Mutations in an antibody Fv directed at CT2262

The target was the UPF0102 protein CT2262 from Chlorobaculum tepidum: MNAPQWLGAEGEKIAARHLAAKGYRIVARNYRFHRNEIDIIAFDGEALCFIEVKTRASLGKGHPAESVTRSKQKEIARAAAGYLASLDDPWITCRFDVIAVLALSIDERSIRKYEIEHIKAAFMVGDKG

The starting Fv, with VH and VL each numbered sequentially, was: VH: EVQLVQSGAEVKKPGESLKISCKGSGYSFDSYWFGWVRQMPGKGLEWMGYINLLRGFARYSEKFKVQVTISADKSISTAYLQWSSLKASDTAMYYCARELISPDFPNLMAVWGQGTLVTVSS VL: DIVMTQTPLSLSVTPGQPASISCRSSQSLLLGSSLSNFHWYLQKPGQSPQLLIYEVSNRASGVPDRFSGSGSGTDFTLKISRVEAEDVGVYYCMQIHGQRYTFGQGTKVEIK

Predicted starting complex, target first:
Amino acid sequence: MNAPQWLGAEGEKIAARHLAAKGYRIVARNYRFHRNEIDIIAFDGEALCFIEVKTRASLGKGHPAESVTRSKQKEIARAAAGYLASLDDPWITCRFDVIAVLALSIDERSIRKYEIEHIKAAFMVGDKG
Amino acid sequence: EVQLVQSGAEVKKPGESLKISCKGSGYSFDSYWFGWVRQMPGKGLEWMGYINLLRGFARYSEKFKVQVTISADKSISTAYLQWSSLKASDTAMYYCARELISPDFPNLMAVWGQGTLVTVSS
Amino acid sequence: DIVMTQTPLSLSVTPGQPASISCRSSQSLLLGSSLSNFHWYLQKPGQSPQLLIYEVSNRASGVPDRFSGSGSGTDFTLKISRVEAEDVGVYYCMQIHGQRYTFGQGTKVEIK
Repeated sequence: MNAPQWLGAEGEKIAARHLAAKGYRIVARNYRFHRNEIDIIAFDGEALCFIEVKTRASLGKGHPAESVTRSKQKEIARAAAGYLASLDDPWITCRFDVIAVLALSIDERSIRKYEIEHIKAAFMVGDKG
Repeated sequence: EVQLVQSGAEVKKPGESLKISCKGSGYSFDSYWFGWVRQMPGKGLEWMGYINLLRGFARYSEKFKVQVTISADKSISTAYLQWSSLKASDTAMYYCARELISPDFPNLMAVWGQGTLVTVSS
Repeated sequence: DIVMTQTPLSLSVTPGQPASISCRSSQSLLLGSSLSNFHWYLQKPGQSPQLLIYEVSNRASGVPDRFSGSGSGTDFTLKISRVEAEDVGVYYCMQIHGQRYTFGQGTKVEIK
């Protein structure tokens, strides 16, 4: 069994606060296009970032930075294309990021202590042409 | 207490330059977004653009991006709206608004300044 | 560009009676599962605008529970269950799509 659903939701809130504190402009959370979803969509200045949030609970072990699978990358890319089609700006620079949240301690369905790593441009999608 | 205090009313002639200000106090300003909103006499609200004091990055609505400049001075927690050459059609009330940072809703214009009336006439 | 259309543009209400204001967006605001970037503002006579309802249905701090918001997609509604004299002013819907903010034309609410 993977992490409880509340843990992922808490990790996403932590990621959103982190982004806002860094001056990102969050424009969507939990965006779905058909069956594909993106946890956070935000601007980093001119760059439109599609952000996957990965939350893990620590049991005293280090937190491995896990790559987003190619299947998940394709899902994110499909949802990103849906979002981009809704915008009136064909020249937006796009970026795909991963935020890893490692919960170090938990109190009553709340993450008390955590480590956060923001991996900018964690993967590339699309073709040359 | 979070407050936005705007500079006082201005009476100008066409072709003159103008820079109005919006100074915030209370909360930390480093993570705040400031928006500018125009209200022409007897008309509704029009969003002009915003700026983040932390990054100094401004974004404009298409209508206003060549008409005004939005800037900030982080050291005194102040955002600015500036015209290089005023027109009579710039006569309006100008509001600044601060966006509240929330874990769920980082884009809320929750705190508004008192407004700056700009009158441009011959 | 997105257009926000409010109806009615003016509303006269007997004190104690309900009022309802509609706002329609030219584009859907619910692309995906995220909460709508749709809000309501009130501008009382001679005052700055103030946040009334955020993200469709959440009351801002200090807003009485006689105010409620609802809607999805392109259609949104603000309701006042029992209008009081202090509720007079112009009500604006506002949406955020991408990096663009769009206000409706405003609905003036008056007491008969």

All structures and changes in binding reported here were predicted, not measured.

In step 1, VH Pro106Leu was computed against the starting design and came out strongly positive for binding. The CDR-H3 proline had rested against target Ile26, whereas leucine reached both Ile26 and Val27. Neighbouring VH Phe105 gained contact with target Ala16 and Arg17, and VH Asn107 traded a hydrogen bond to the target Ile26 backbone for contact with Arg25. A larger aliphatic side chain probably suited this hydrophobic stretch of strand, and removing proline may have let the loop settle. This design became the incumbent.

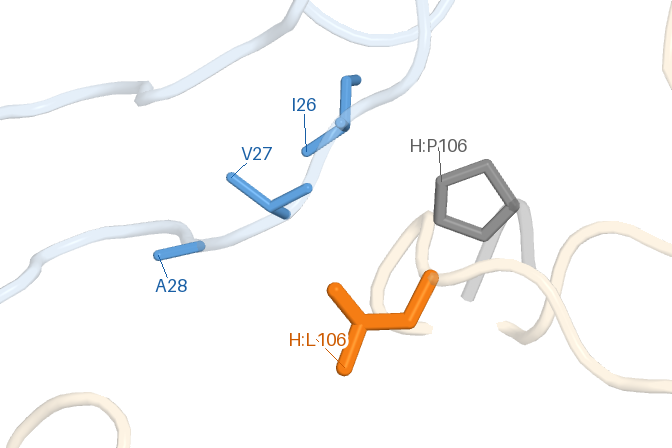
VH Pro106Leu beside target Ile26, Val27 and Ala28, with the old side chain gray, the new one orange and target residues blue. These views use one predicted model apiece and draw its polar contacts as dashes; the discussion ignores those that don't recur across predictions.

As for step 2, which combined VH Trp33Tyr, Asn52Tyr and Arg55Tyr with VL Leu31Glu, the Fv was predicted to bind far worse than the incumbent. VH Tyr33 hydrogen-bonded to the target Gly23 backbone, VH Tyr52 remained peripheral, and VL Glu31 engaged target Phe33 and His34. However, VH Tyr55 kept neither the arginine's salt bridge to target Asp44 nor its contact with Gly23. Losing that charge pair was a plausible cause, although it was not isolated.

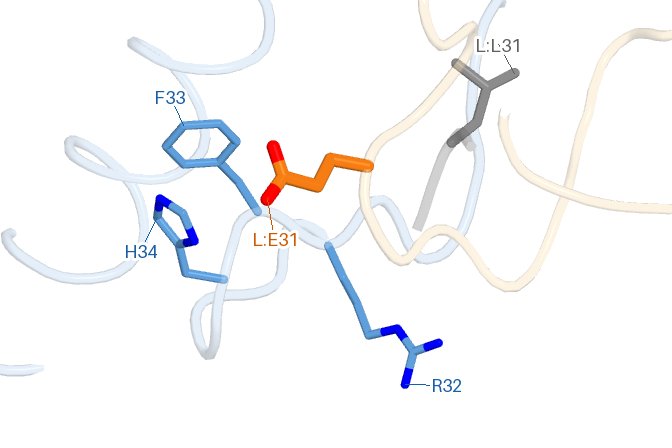
VL Leu31Glu near target Arg32, Phe33 and His34, with the old binder overlaid on the new pose.

With VH Asn107Tyr, VL Leu31Ile and VL Gln99Val in step 3, the modelled association seemed to hold. VH Tyr107 added contact with target Ile26 and a hydrogen bond to its backbone, VL Val99 stayed against target Phe43, and VL Ile31 found no stable partner. VH Leu106 lost target Val27, and hydrogen bonds to the target Ser86 backbone disappeared. Gains and losses may have cancelled, and the incumbent was retained.

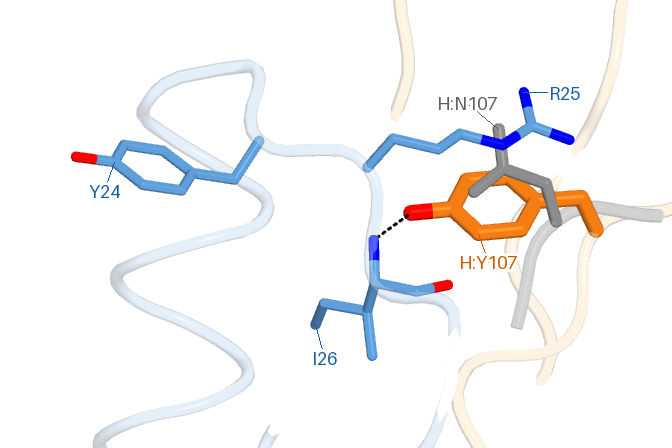
VH Asn107Tyr with target Tyr24, Arg25 and Ile26.

In step 4, VH Phe57Arg, VH Asp104Glu and VL Gly32Trp were computed to be negative for binding and were dropped. VH Arg57 and Glu104 formed salt bridges with target Glu46 and Arg29, respectively, and VL Trp32 engaged target Arg32. In exchange, VH position 57 lost target Gly45, and VL Gln27 and His97 lost their hydrogen bonds to the target Ser86 backbone. The new charge pairs may not have repaid the cost of shedding water and giving up an aromatic contact.

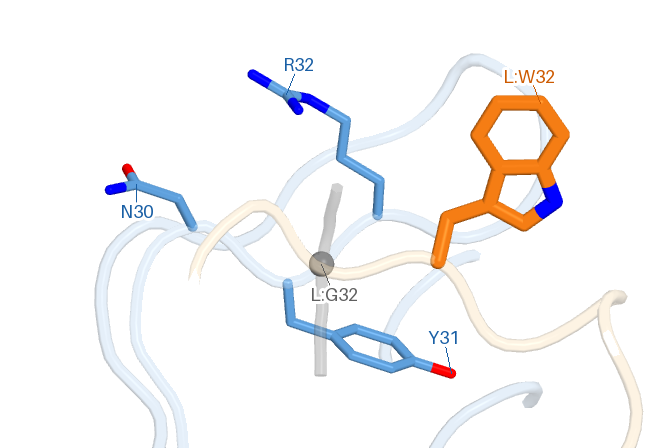
VL Gly32Trp with target Asn30, Tyr31 and Arg32.

As for VL Arg100Lys in step 5, the Fv ended up with slightly better predicted binding and became the incumbent. The CDR-L3 arginine had hydrogen-bonded to the backbone of target Asp88, while lysine made no lasting contact. The contacts did not explain the gain.

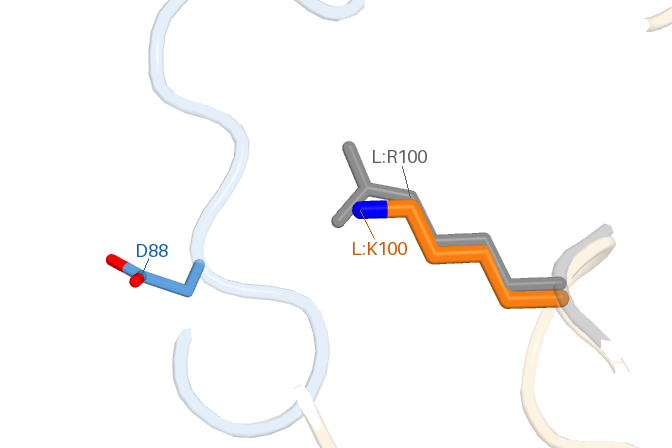
VL Arg100Lys with target Asp88.

With VH Asp104Asn, VH Asn107Gln and VL Leu31Ala in step 6, the modelled association seemed to deteriorate, and the incumbent stood. The backbone of VH Asn104 hydrogen-bonded to target Arg29, and VH Gln107 remained against target Arg25. VL Ala31 lost the leucine's contact with target Ala28, while VH Phe57 and Phe105 lost target Glu46 and Arg29, respectively. Looser packing may have outweighed the added hydrogen bonding.

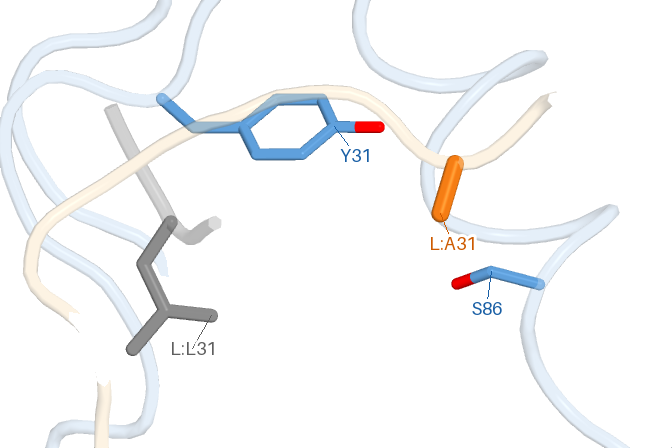
VL Leu31Ala near target Tyr31 and Ser86, with the old binder overlaid on the new pose.

In step 7, VH Asn107Leu was computed to be flat for binding and was not adopted. Leucine lay against target Arg25 as asparagine had, although VL Tyr101 no longer nestled against that residue. The amide at VH position 107 therefore appeared dispensable, and extra hydrophobicity brought no evident benefit.

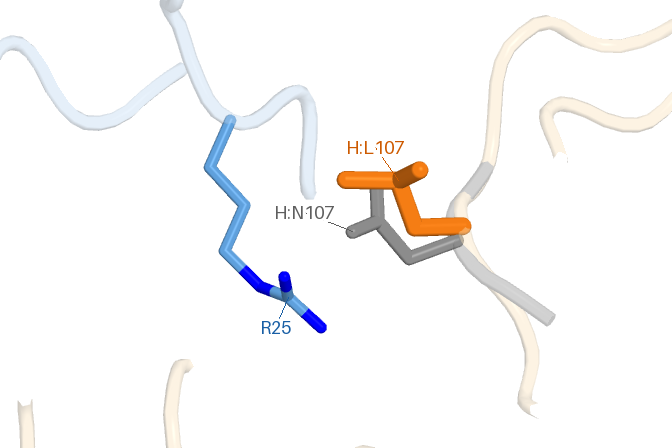
VH Asn107Leu with target Arg25.

As for VH Arg55Thr, VH Asn107Pro and VL Leu31Ala in step 8, the Fv was predicted to bind far worse than the incumbent. VH Thr55 lost target Gly23 and the Asp44 salt bridge, and VL Ala31 met target Phe33 instead of Ala28. VH Pro107 still touched target Arg25 but may have strained its loop. As in step 2, a large decline accompanied removal of VH Arg55, which implicated that residue without isolating it.

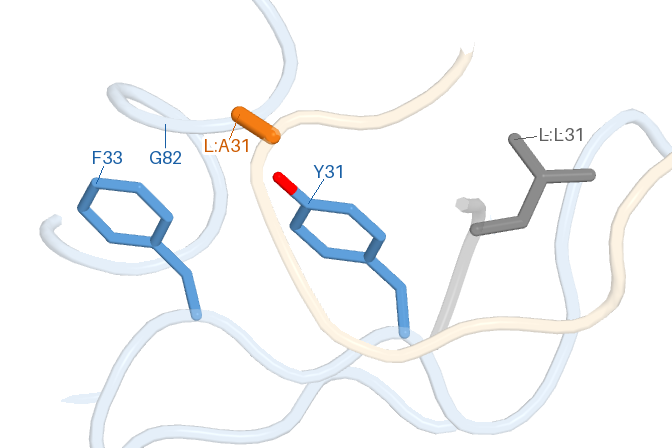
VL Leu31Ala near target Tyr31, Phe33 and Gly82, with the old binder overlaid on the new pose.

In step 9, VH Trp33Phe, Phe57Tyr and Asp104Asn with VL Leu31Val were computed to be slightly positive for binding, and all were carried forward. VL Val31 kept target Ala28 and added a main-chain hydrogen bond with Arg29, consistent with valine's preference for extended conformations. VH Phe33 preserved the contact with target Arg25, VH Tyr57 kept target Gly45 but not Glu46, and VH Asn104 remained marginal. VH Tyr32 and Asn52 gained hydrogen bonds to the backbones of target Ala21 and Gly23, respectively. A closer fit to the target backbone may have helped, but no single mutation could be credited.

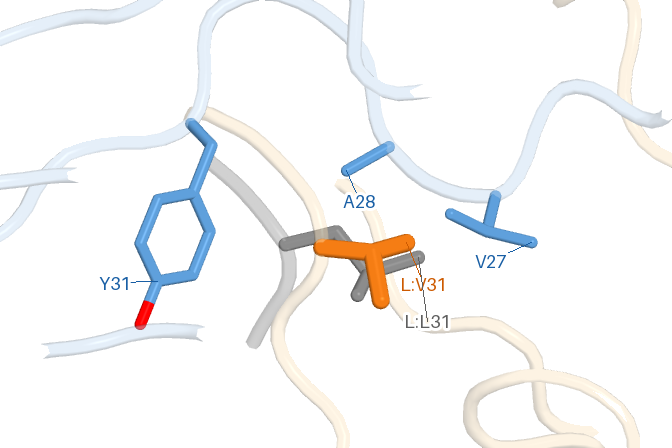
VL Leu31Val with target Val27, Ala28 and Tyr31.

With VH Ile101Leu, VL Ser33Pro and VL Ser34Asp in step 10, the modelled association seemed to improve slightly, giving a new incumbent. VL Pro33 sat against target Asn30, which serine had only grazed. VH Leu101 just reached target Ala20, and VL Asp34, like its predecessor, had no stable partner. Target Arg29 gained contact with VL Leu35 and a hydrogen bond to the VH Asn104 backbone. Proline may have steadied CDR-L1, although its effect was not separated from the others.

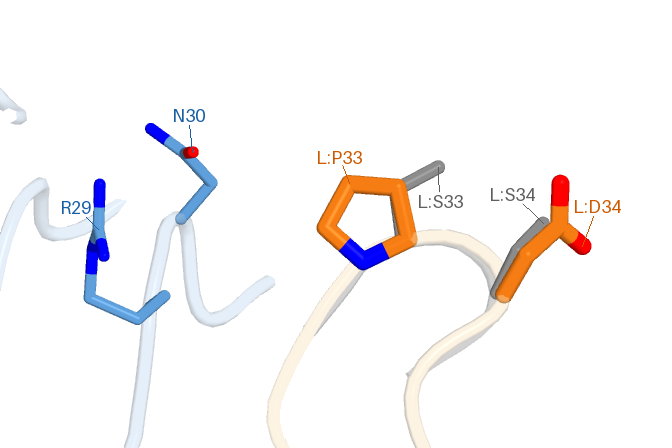
VL Ser33Pro and Ser34Asp with target Arg29 and Asn30.

As for VL Leu30Ile in step 11, the Fv was predicted to bind about as well as before, and the incumbent stayed. Both isomers only brushed target Tyr31, which probably explained the tolerance. New polar contacts from VH Tyr57 and Arg59 to target Glu46 brought no evident advantage.

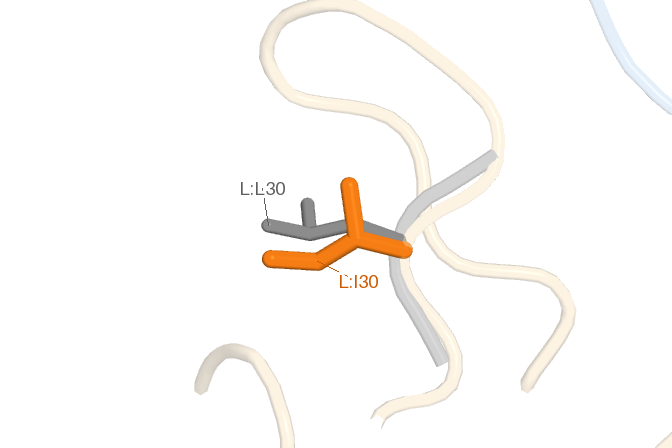
VL Leu30Ile, with no target residue near enough to be drawn.

With VH Tyr57Phe and VL Val31Leu, Pro33Ser and Lys100Arg in step 12, the modelled association seemed to weaken, so these reversions to starting residues were discarded. VH Phe57 regained target Glu46, and VL Arg100 formed a hydrogen bond and a salt bridge with target Asp88. In CDR-L1, however, VL Leu31 lacked the main-chain bond to target Arg29, VL Ser33 left target Asn30, and VL Leu35 lost target Arg29. The fit of this loop may have mattered more than the added charge pair.

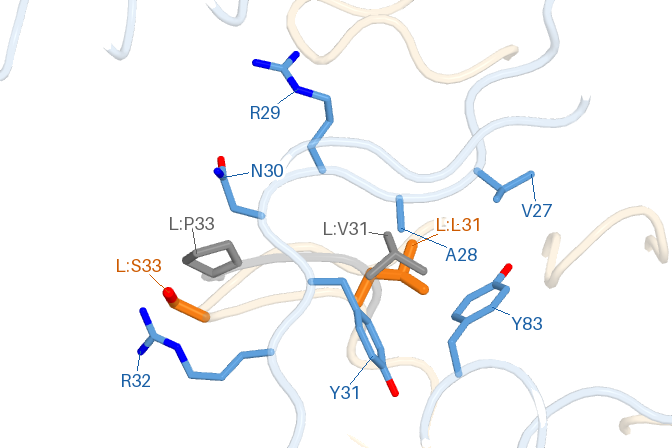
VL Val31Leu and Pro33Ser with target Val27 through Arg32 and Tyr83.

In step 13, VL Gln27Val was computed against the incumbent, came out flat for binding and was not kept. Valine could not replace the glutamine's hydrogen bond to the target Ser86 backbone. VL Asp1 also lost both a backbone hydrogen bond and a like-charge approach to target Asp88. Either these bonds contributed little or reduced repulsion offset their loss.

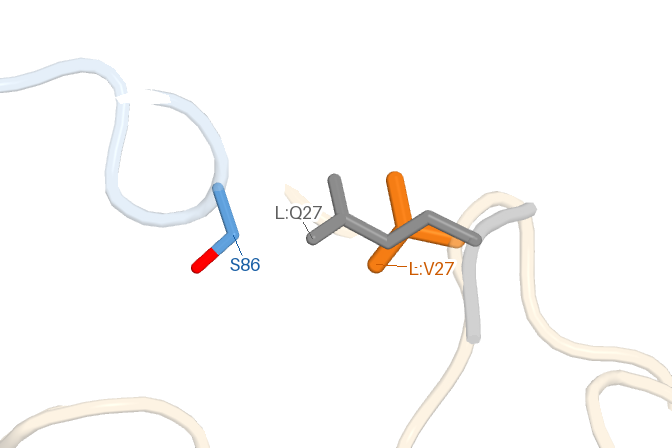
VL Gln27Val with target Ser86.

As for VL Pro33Gln in step 14, predicted binding ended up about the same, leaving the incumbent in place. Glutamine exchanged the contact with target Asn30 for a hydrogen bond to target Glu37, while VL Leu35 lost target Arg29 and VH Tyr57 bonded to target Glu46. Proline thus appeared replaceable by a side chain able to find another partner.

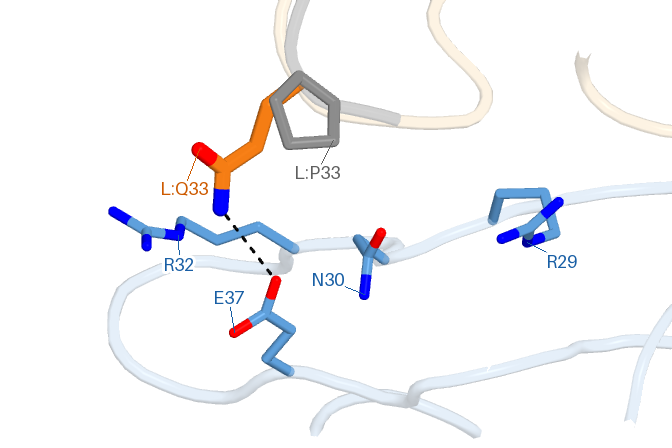
VL Pro33Gln with target Arg29, Asn30, Arg32 and Glu37.

The best design came from step 10 and was predicted to bind far better than the start. It carried VH Trp33Phe, Phe57Tyr, Ile101Leu, Asp104Asn and Pro106Leu, together with VL Leu31Val, Ser33Pro, Ser34Asp and Arg100Lys. Its sequence was: VH: EVQLVQSGAEVKKPGESLKISCKGSGYSFDSYFFGWVRQMPGKGLEWMGYINLLRGYARYSEKFKVQVTISADKSISTAYLQWSSLKASDTAMYYCARELLSPNFLNLMAVWGQGTLVTVSS VL: DIVMTQTPLSLSVTPGQPASISCRSSQSLLVGPDLSNFHWYLQKPGQSPQLLIYEVSNRASGVPDRFSGSGSGTDFTLKISRVEAEDVGVYYCMQIHGQKYTFGQGTKVEIK

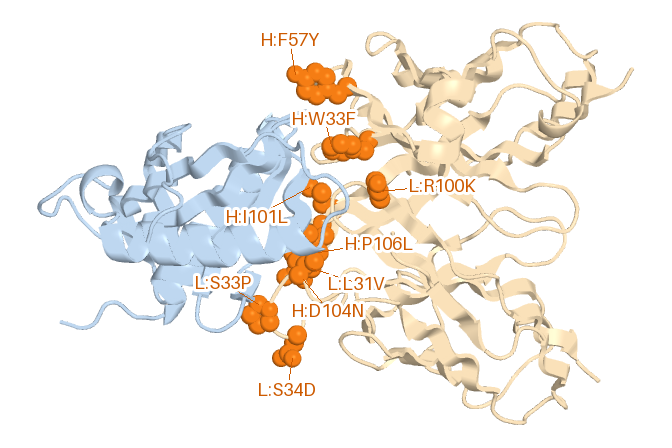
The final complex, with the target pale blue, the binder pale orange and side chains that differ from the start as orange spheres.

Overall, the predictions favored a binder that closely covered the target strand from Arg25 to Arg29. The clearest preference was for leucine over proline at VH 106, against target Ile26 and Val27, with VH Phe105 on the nearby helix. Target Arg25 was held by acidic VH Glu99 and the aromatic rings of VH Phe33, VH Tyr50 and VL Tyr101, while VL His97 bonded to target Ser86, although most of these positions were never varied. Combined mutations pointed to arginine at VH 55 opposite target Asp44, an aromatic residue at VH 57, and valine at VL 31 against target Ala28. Lysine was slightly preferred to arginine at VL 100, and VH 107 and VL 27, 30 and 33 tolerated the single mutations tried. The predictions disfavored combinations that removed VH Arg55, shortened VL 31 to alanine, or gained salt bridges at the expense of existing packing and backbone hydrogen bonds.